# A nanobody against a Nonomuraea polyketide cyclase family protein

## The starting interface

The starting design was a 120-residue nanobody (VHH). Its target was a Nonomuraea protein, possibly a single domain of it, annotated as polyketide cyclase / dehydrase and lipid transport. All structures and binding outcomes here were computed, not measured.

Target sequence: MYAYEHALDTTAPAAAVWARYAAVNDWTAWDTGLLQVDLEGPFEVGTEGTMTPAGQHTVRFRIVELVTNELFTDETVVAGMTLRFIHRLTETETGTRVVHRVEITGPGAEQIGPAVTSDVPEAMAALVKLAEES

Starting nanobody: QVQLVESGGGLVQPGGSLRLSCAASGFLKDAFLMSWVRQAPGEGFEWVSSIFDDGTTYDGDSAKGRFTTSRDDAKNTLYLQMSNLQPEDTGVYYCATYDFEKDEHLYASWGQGTQVTVSS

Computed backbone of the complex, before any changes:
Amino acid sequence: MYAYEHALDTTAPAAAVWARYAAVNDWTAWDTGLLQVDLEGPFEVGTEGTMTPAGQHTVRFRIVELVTNELFTDETVVAGMTLRFIHRLTETETGTRVVHRVEITGPGAEQIGPAVTSDVPEAMAALVKLAEES
Amino acid sequence: QVQLVESGGGLVQPGGSLRLSCAASGFLKDAFLMSWVRQAPGEGFEWVSSIFDDGTTYDGDSAKGRFTTSRDDAKNTLYLQMSNLQPEDTGVYYCATYDFEKDEHLYASWGQGTQVTVSS
Repeated sequence: MYAYEHALDTTAPAAAVWARYAAVNDWTAWDTGLLQVDLEGPFEVGTEGTMTPAGQHTVRFRIVELVTNELFTDETVVAGMTLRFIHRLTETETGTRVVHRVEITGPGAEQIGPAVTSDVPEAMAALVKLAEES
Repeated sequence: QVQLVESGGGLVQPGGSLRLSCAASGFLKDAFLMSWVRQAPGEGFEWVSSIFDDGTTYDGDSAKGRFTTSRDDAKNTLYLQMSNLQPEDTGVYYCATYDFEKDEHLYASWGQGTQVTVSS
């Protein structure tokens, strides 16, 4: 198993950050590696979606955990591996602590881990900047 | 953009062998991870095997002991040597490239596939 975690504090309230997660079609505004993201239903556990990185094939994902304003996790299965992207919000005295965690299981998880997670801090910085501007 | 063309499929008797090829137009040398996936009629995609740019391979349960994956970066080609084929191996076989270094999320490119039919 490969696991990676990064934390960032923001002055934005948790609900403002959560609004960016809930607007799934707009994830491309802070996760700049995505060309398109579509959720095929409501933002809740069990809903599937598609994301299209710069390539020919769209990847499917599923919401597997969701507690409004606190936690959501999406899951992708690819090349025999399961990638879980965990997003946790905790209120602080001056705003919100944002934690993104990536857990990868399956054959080759340790080999892809560094590449999959290399831009997580940059994406989080973009995310909180958008939340602070709204 | 990388374009991928699978070939080498065909009709084979149970217990037979086939060698599939995946020719890449473009920059296979930048492909960190390549995989073979397959789709049986009316079913979803099944991961068959993977090979990393350092030559490390991983096999799915269906491939263990029977299939060998290799890559030749000088020829921009991925191979799948299949042996002891059974009717359950029937399907369309795709090669895929994945690029994790350019994006936080998976990039995948797939070819159009090559048909493998195992029938007596």

Residues are numbered sequentially along each chain, not by an antibody scheme.

The binder's F32 in CDR1 and F52 and Y58 in CDR2 covered the target's P107–G108 loop and the adjoining helical residues Q111 and I112. Framework residue W47 lay against the target's A79, G80 and P107. CDR3 spread more widely, with Y98 on the target's V78 and A79, F100 along the helix, and positions 103 to 105 near the target's D31.

Each candidate was made from the best design so far, called the working design, and compared with it.

## CDR2 and the target's Q111

Changing T to D at position 56 was predicted to diminish binding. This CDR2 threonine had only grazed the target's Q111, whereas aspartate formed a hydrogen bond with it. The contacts did not explain the decline, though the bond may not have repaid the cost of taking water away from a charged group. The mutation was dropped.

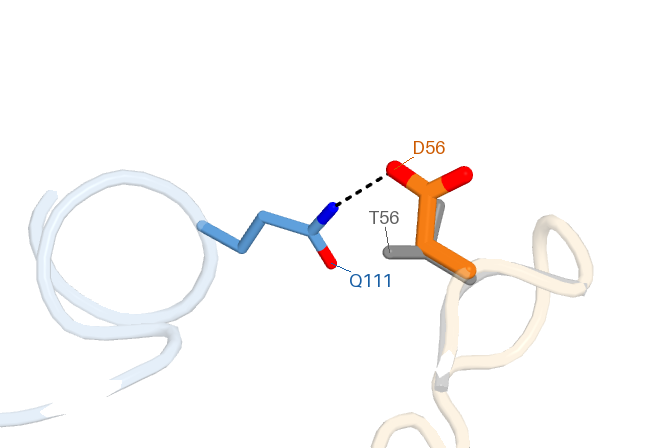
T to D at position 56 beside the target's Q111, with the old side chain in gray, the new one in orange and target residues in blue. Throughout, dashed lines are the polar contacts of just the one model drawn; the text follows the consensus of the predictions, so the two can differ.

The next candidate combined L to D at position 33 with Y to G at position 58, and its predicted binding was much weaker. L33 in CDR1 had lightly touched the target's A79, M81 and I112. Y58 had rested on P107 and G108 and hydrogen-bonded to Q111. The candidate could not be placed reliably on the target. A charge near nonpolar residues and the loss of a ring were both plausible causes, and neither mutation was kept.

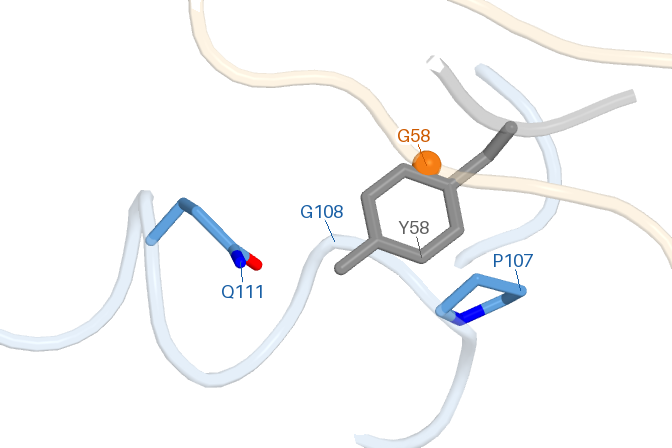
Y to G at position 58, with the target's P107, G108 and Q111.

Together, T to G at position 56 and Y to I at position 107 were predicted to diminish binding sharply. Beforehand, T56 had made only its faint contact with the target's Q111, and Y107 in CDR3 had lain against the target's P53 and A54. Afterwards there was no trustworthy model of the complex, so the loss could not be traced to either mutation. The starting sequence remained the working design.

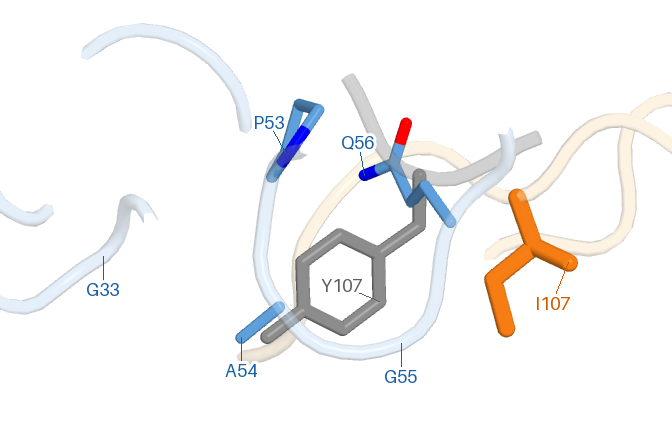
Y to I at position 107, near the target's G33 and P53 to Q56.

## CDR3 and the target's strands

With D to Y at position 103 and E to Y at position 104, predicted binding was stronger. Both acidic residues had sat near the target's D31, which is also negative, and E104 had touched V120. The new Y103 nestled against the target's W30, F85, V102 and V120, hydrogen-bonded to H87, and formed a backbone-to-backbone bond with V116. Y104 contacted the target's M51, D74 and F85, with hydrogen bonds to D74 and H87. The binder's K102 also came against the target's D119.

Tyrosine offers a broad ring with a polar tip, which suits a largely hydrophobic site containing a few polar groups. Relief of charge repulsion and the new packing probably both helped, though the credit belonged to the pair. This candidate became the working design.

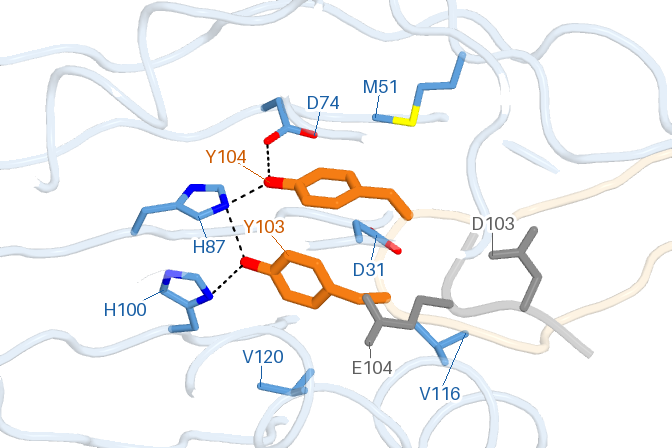
D to Y at position 103 and E to Y at position 104, with the old binder laid onto the new pose, among target residues including D31, D74, H87 and V116.

Predicted binding was about the same after Y to L at position 107. The tyrosine had by then been lying on the target's P53 and Q56, and leucine only brushed P53. The binder's W47 gained a hydrogen bond to the backbone of the target's A79, while K102 and Y103 lost some contacts. The ring at 107 seemed dispensable, but the mutation brought no advantage and was not adopted.

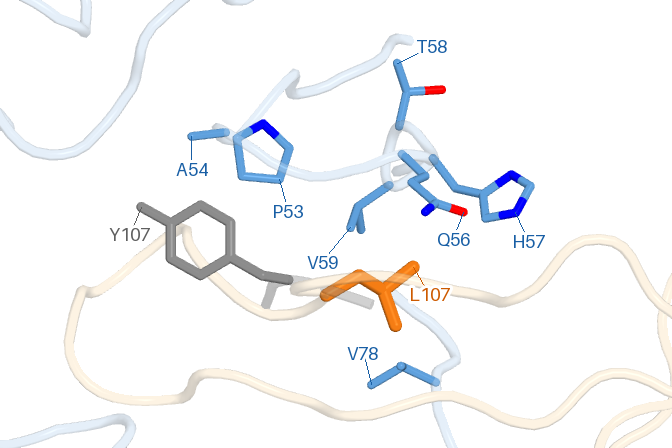
Y to L at position 107, with target residues including P53, A54 and Q56.

## The helix face and the flanks of CDR3

A candidate carrying Y to F at position 58 and F to L at position 100 had weaker predicted binding. F58 still covered the target's P107 and G108 and touched Q111, but had no hydroxyl to bond with it. In CDR3, F100 had contacted the target's I112 and V116, whereas leucine reached I112 and A115. The binder's F32 also lost Q111, and Y103 lost F85 and H87. Either the missing hydroxyl or the smaller side chain could have mattered, and both mutations were discarded.

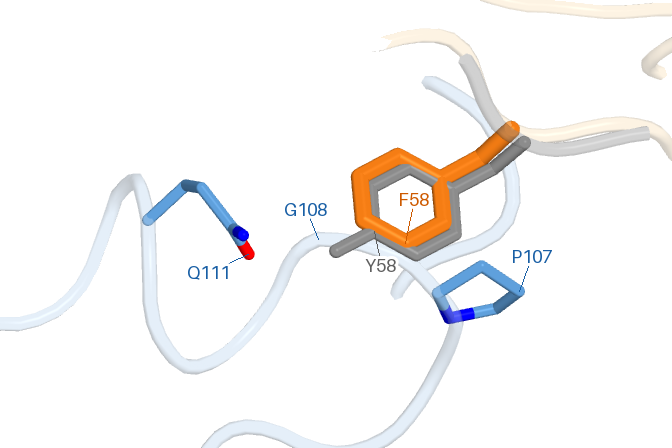
Y to F at position 58, against the target's P107, G108 and Q111.

Mutating E to N at position 101 left predicted binding essentially unchanged. The glutamate had only skimmed the target's A115 and S118, and asparagine made no consistent contact. Elsewhere, the binder's T56 and H105 gained contacts while K102 and Y103 lost some. Position 101 appeared to be peripheral, and E101 stayed.

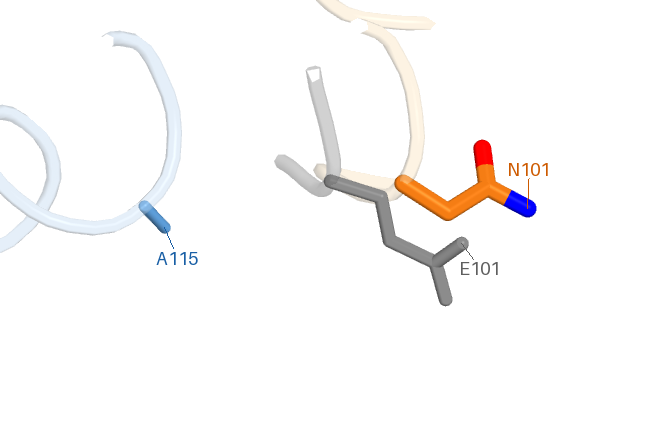
E to N at position 101, beside the target's A115.

Y to L at position 104, paired with Y to A at position 107, also made little difference to predicted binding. Leucine gave up the tyrosine's contacts with the target's M51, D74, F85 and H87 and settled against D31, V120 and A123. A107 kept P53 but not Q56, and the binder's Y103 lost its hydrogen bond to H87 and some packing. Tyrosine at 104 therefore seemed replaceable in this combination, perhaps because leucine found another surface. The working design was retained.

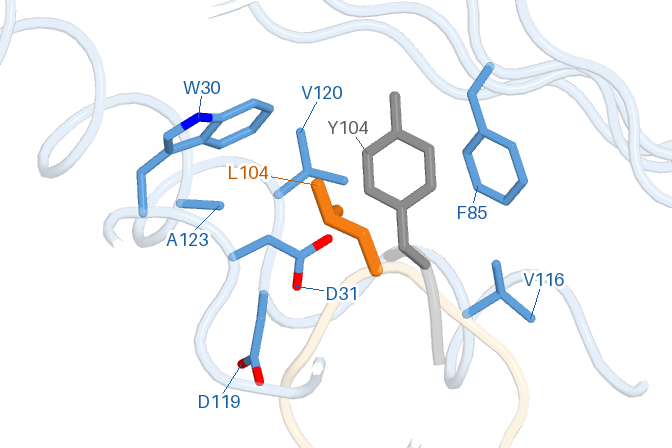
Y to L at position 104, with target residues including D31, V120 and A123.

On its own, Y to G at position 58 was predicted to diminish binding greatly. Glycine had nothing to replace the ring over the target's P107 and G108 or the hydroxyl at Q111, and no dependable binding arrangement emerged. Proline and glycine offer a compact surface well suited to an aromatic ring. This mutation could thus have accounted for the earlier loss when paired with D33, although D33 itself was never tested alone. Y58 was kept.

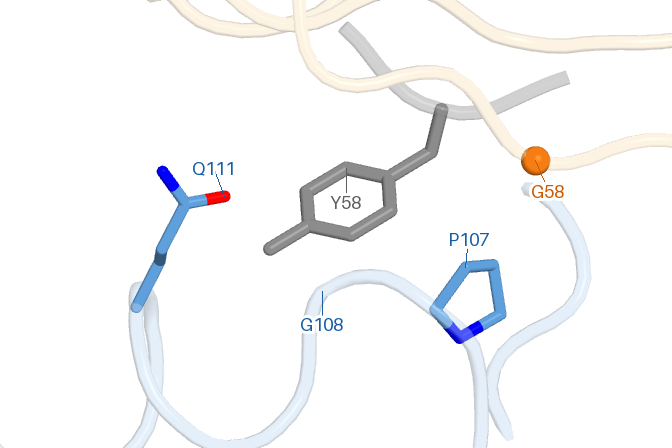
Y to G at position 58, facing the target's P107, G108 and Q111.

After K to L at position 102, predicted binding held roughly level. Lysine had lain against the target's D119, while leucine made only glancing contact with G33 and D119. The binder's Y103 lost its backbone bond to V116 and its contact with the target's V102, and H105 lost its bond to D31. The positive charge apparently contributed little, and leucine was not taken forward.

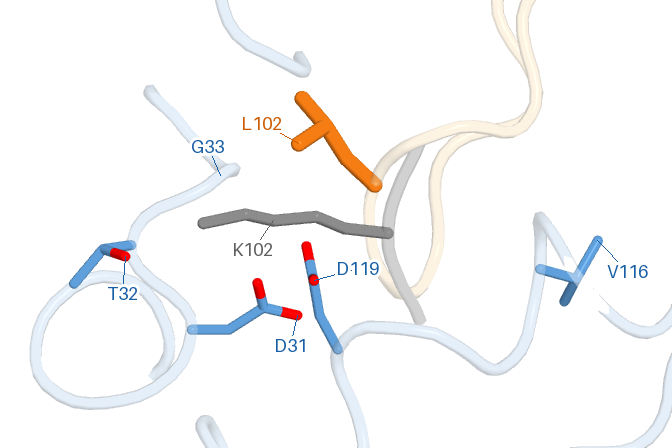
K to L at position 102, with target residues including G33 and D119.

Predicted binding was far weaker with F to T at position 52. This CDR2 phenylalanine had spanned the target's G108, Q111 and I112, where the loop meets the helix. With threonine, the complex could not be modelled with confidence. A short, polar side chain probably could not cover that surface, and the mutation was rejected.

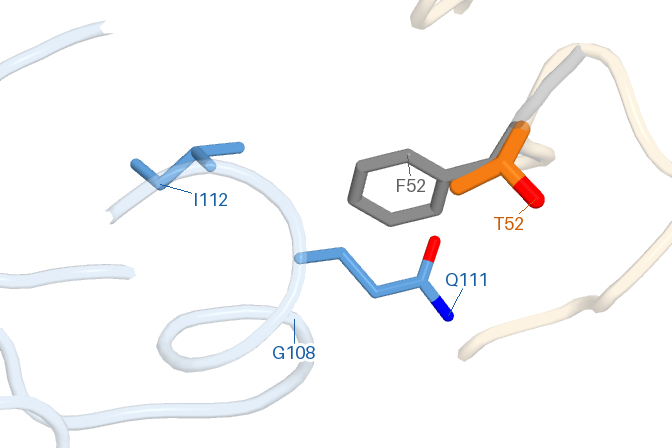
F to T at position 52, with the variant laid onto the earlier design's pose beside the target's G108, Q111 and I112.

E to R at position 101 was predicted to have little effect on binding. Arginine just reached the target's A115, much as glutamate had, though the binder's Y103 lost contacts with F85, H87 and V102. Negative, neutral and positive residues had now performed alike here, as expected at the edge of an interface. The working design did not change.

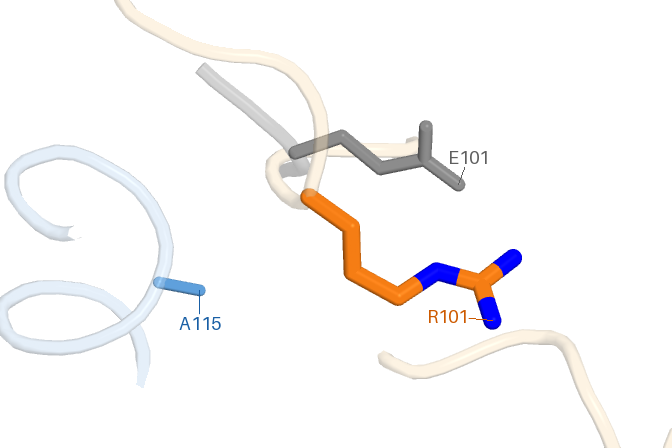
E to R at position 101, near the target's A115.

Combining S to I at position 35 with Y to K at position 107 was predicted to diminish binding. In CDR1, isoleucine touched the target's A79 as lightly as serine had. K107 lost the tyrosine's contacts with P53 and Q56 and found no stable partner. The binder's Y98 also lost A79, Y103 lost the target's V102, and Y104 lost its bond to D74. Added bulk at 35 or charge at 107 might have disturbed the fit, and neither was kept.

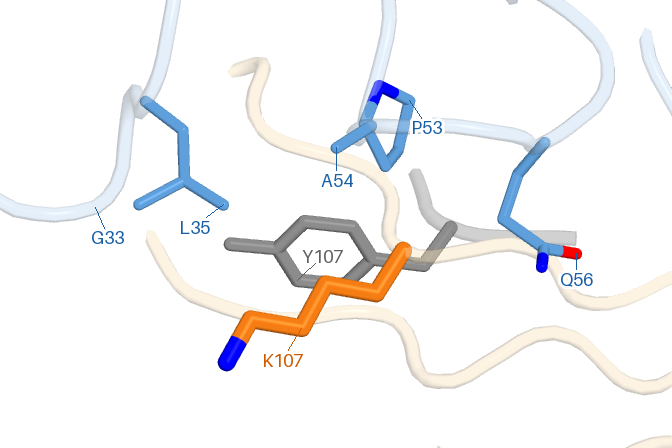
Y to K at position 107, with target residues including P53, A54 and Q56.

The candidate with F to L at position 52 had much weaker predicted binding. No reliable placement replaced the one in which phenylalanine covered the target's G108, Q111 and I112. Leucine is hydrophobic, yet it fared much like threonine, suggesting that the ring's size and flat shape mattered. F52 stayed.

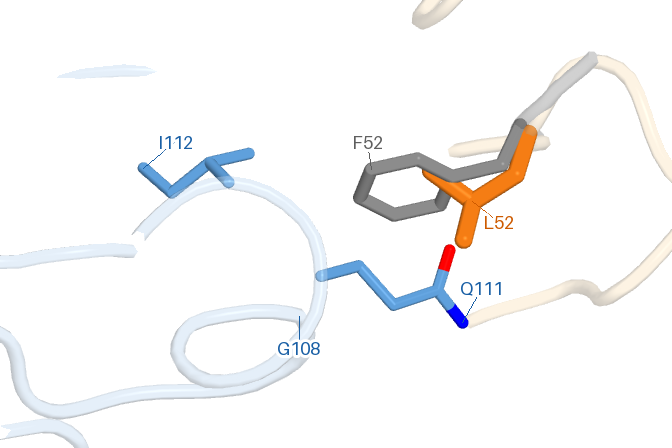
F to L at position 52, with the variant laid onto the earlier design's pose next to the target's G108, Q111 and I112.

## CDR3 between the helix and the strands

Changing K to G at position 102 was predicted to boost binding. The side-chain contact with the target's D119 gave way to a backbone-to-backbone hydrogen bond with A115, and the binder's W47 gained a bond to the backbone of A79. Since leucine had made no difference, removing the charge was an unlikely explanation. More probably, glycine's small size and flexibility let the loop approach the helix. The mutation entered the working design.

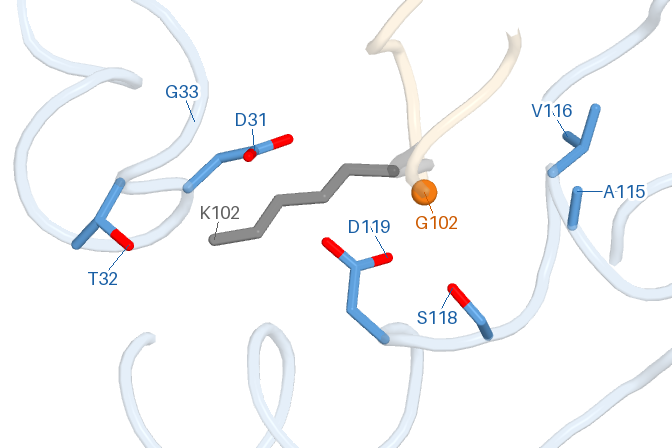
K to G at position 102, with target residues including A115, V116 and D119.

Predicted binding grew stronger with H to Q at position 105. Histidine had hydrogen-bonded to the target's D31 and rested against D31, G33 and L34. Glutamine kept the D31 bond and the G33 contact and added a bond to D119. Its flexible, neutral amide can donate hydrogen bonds in different directions, which plausibly suited the gap between these aspartates. The binder's Y103 also gained a bond to the target's H100, and W110 came against H57. Q105 was carried forward.

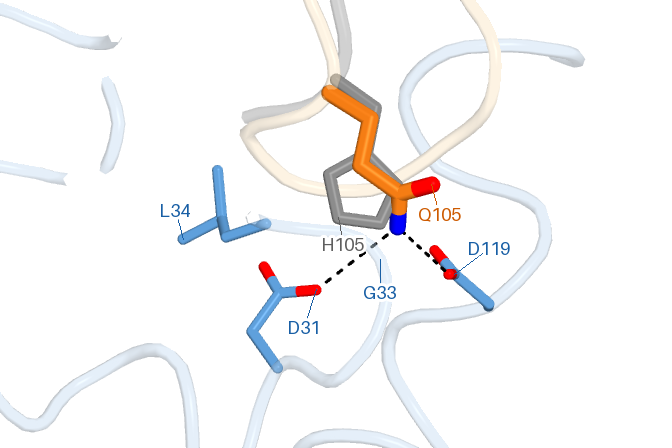
H to Q at position 105, among the target's D31, G33, L34 and D119.

L to M at position 106 was likewise predicted to boost binding. Leucine had contacted the target's V59 and L83. Methionine kept these and also reached T76 and F85 on the strands. Its longer, unbranched side chain probably filled this mostly nonpolar space better, and it joined the working design.

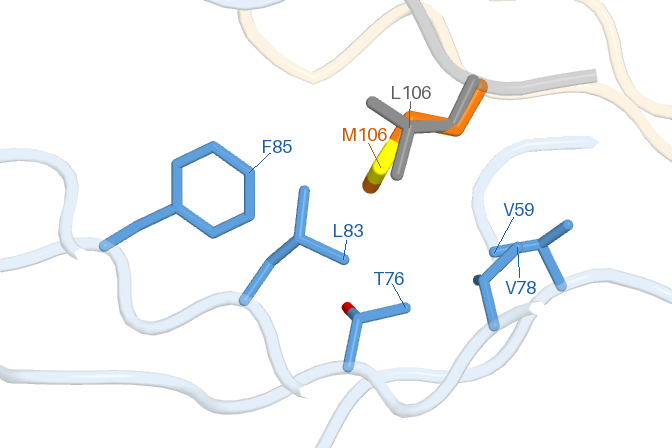
L to M at position 106, with the target's V59, T76, V78, L83 and F85.

With Y to R at position 103, predicted binding was far weaker. Arginine formed a salt bridge with the target's D74 and preserved the F85 contact, the H87 hydrogen bond and the backbone bonds to V116 and D119. However, it lost the tyrosine's contacts with the target's W30, H100, V102 and V120. The binder's Y104 also lost W27 and its H87 bond, and M106 lost F85. The salt bridge apparently could not pay for lost packing and a charge in hydrophobic surroundings, so Y103 remained.

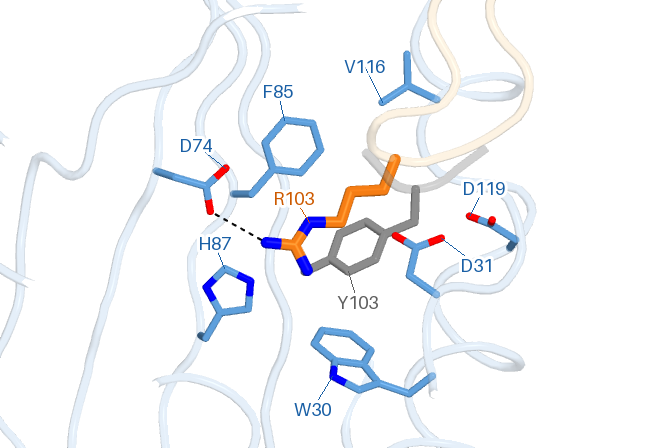
Y to R at position 103, with target residues including W30, D74, F85 and H87.

## The assembled interface

The best design overall carried five mutations, all in CDR3: K to G at position 102, D to Y at 103, E to Y at 104, H to Q at 105 and L to M at 106. Its predicted binding was much stronger than the starting design's, and its interface was modelled with confidence.

Final nanobody: QVQLVESGGGLVQPGGSLRLSCAASGFLKDAFLMSWVRQAPGEGFEWVSSIFDDGTTYDGDSAKGRFTTSRDDAKNTLYLQMSNLQPEDTGVYYCATYDFEGYYQMYASWGQGTQVTVSS

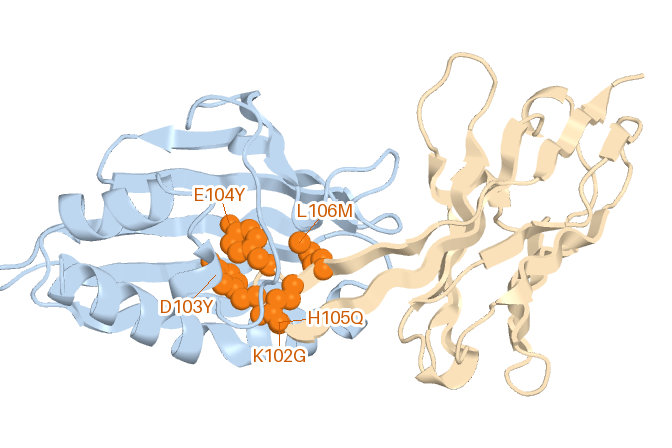
The whole final complex, with the target in pale blue, the binder in pale orange and side chains that differ from the start as orange spheres.

For this target, the predictions favored aromatic rings at binder positions 52 and 58, covering the target's P107–G108 loop and the adjoining helix. F32, W47, Y98 and F100 supplied surrounding contacts, though none was mutated alone. In CDR3, they favored glycine at 102 for a close backbone approach, tyrosine at 103 for the hydrophobic site and its histidines, glutamine at 105 between the target's aspartates, and methionine at 106 against the strands. Position 104 suited tyrosine, with leucine tolerated in one combination. Position 101 accepted varied charge, and 107 accepted leucine.

The predictions argued against shrinking the CDR2 rings, placing aspartate at 56, keeping the acidic pair at 103 and 104 near the target's D31, or putting arginine at 103. They favored hydrogen bonds that came with good packing, while a new bond or salt bridge alone was no assurance of stronger predicted binding.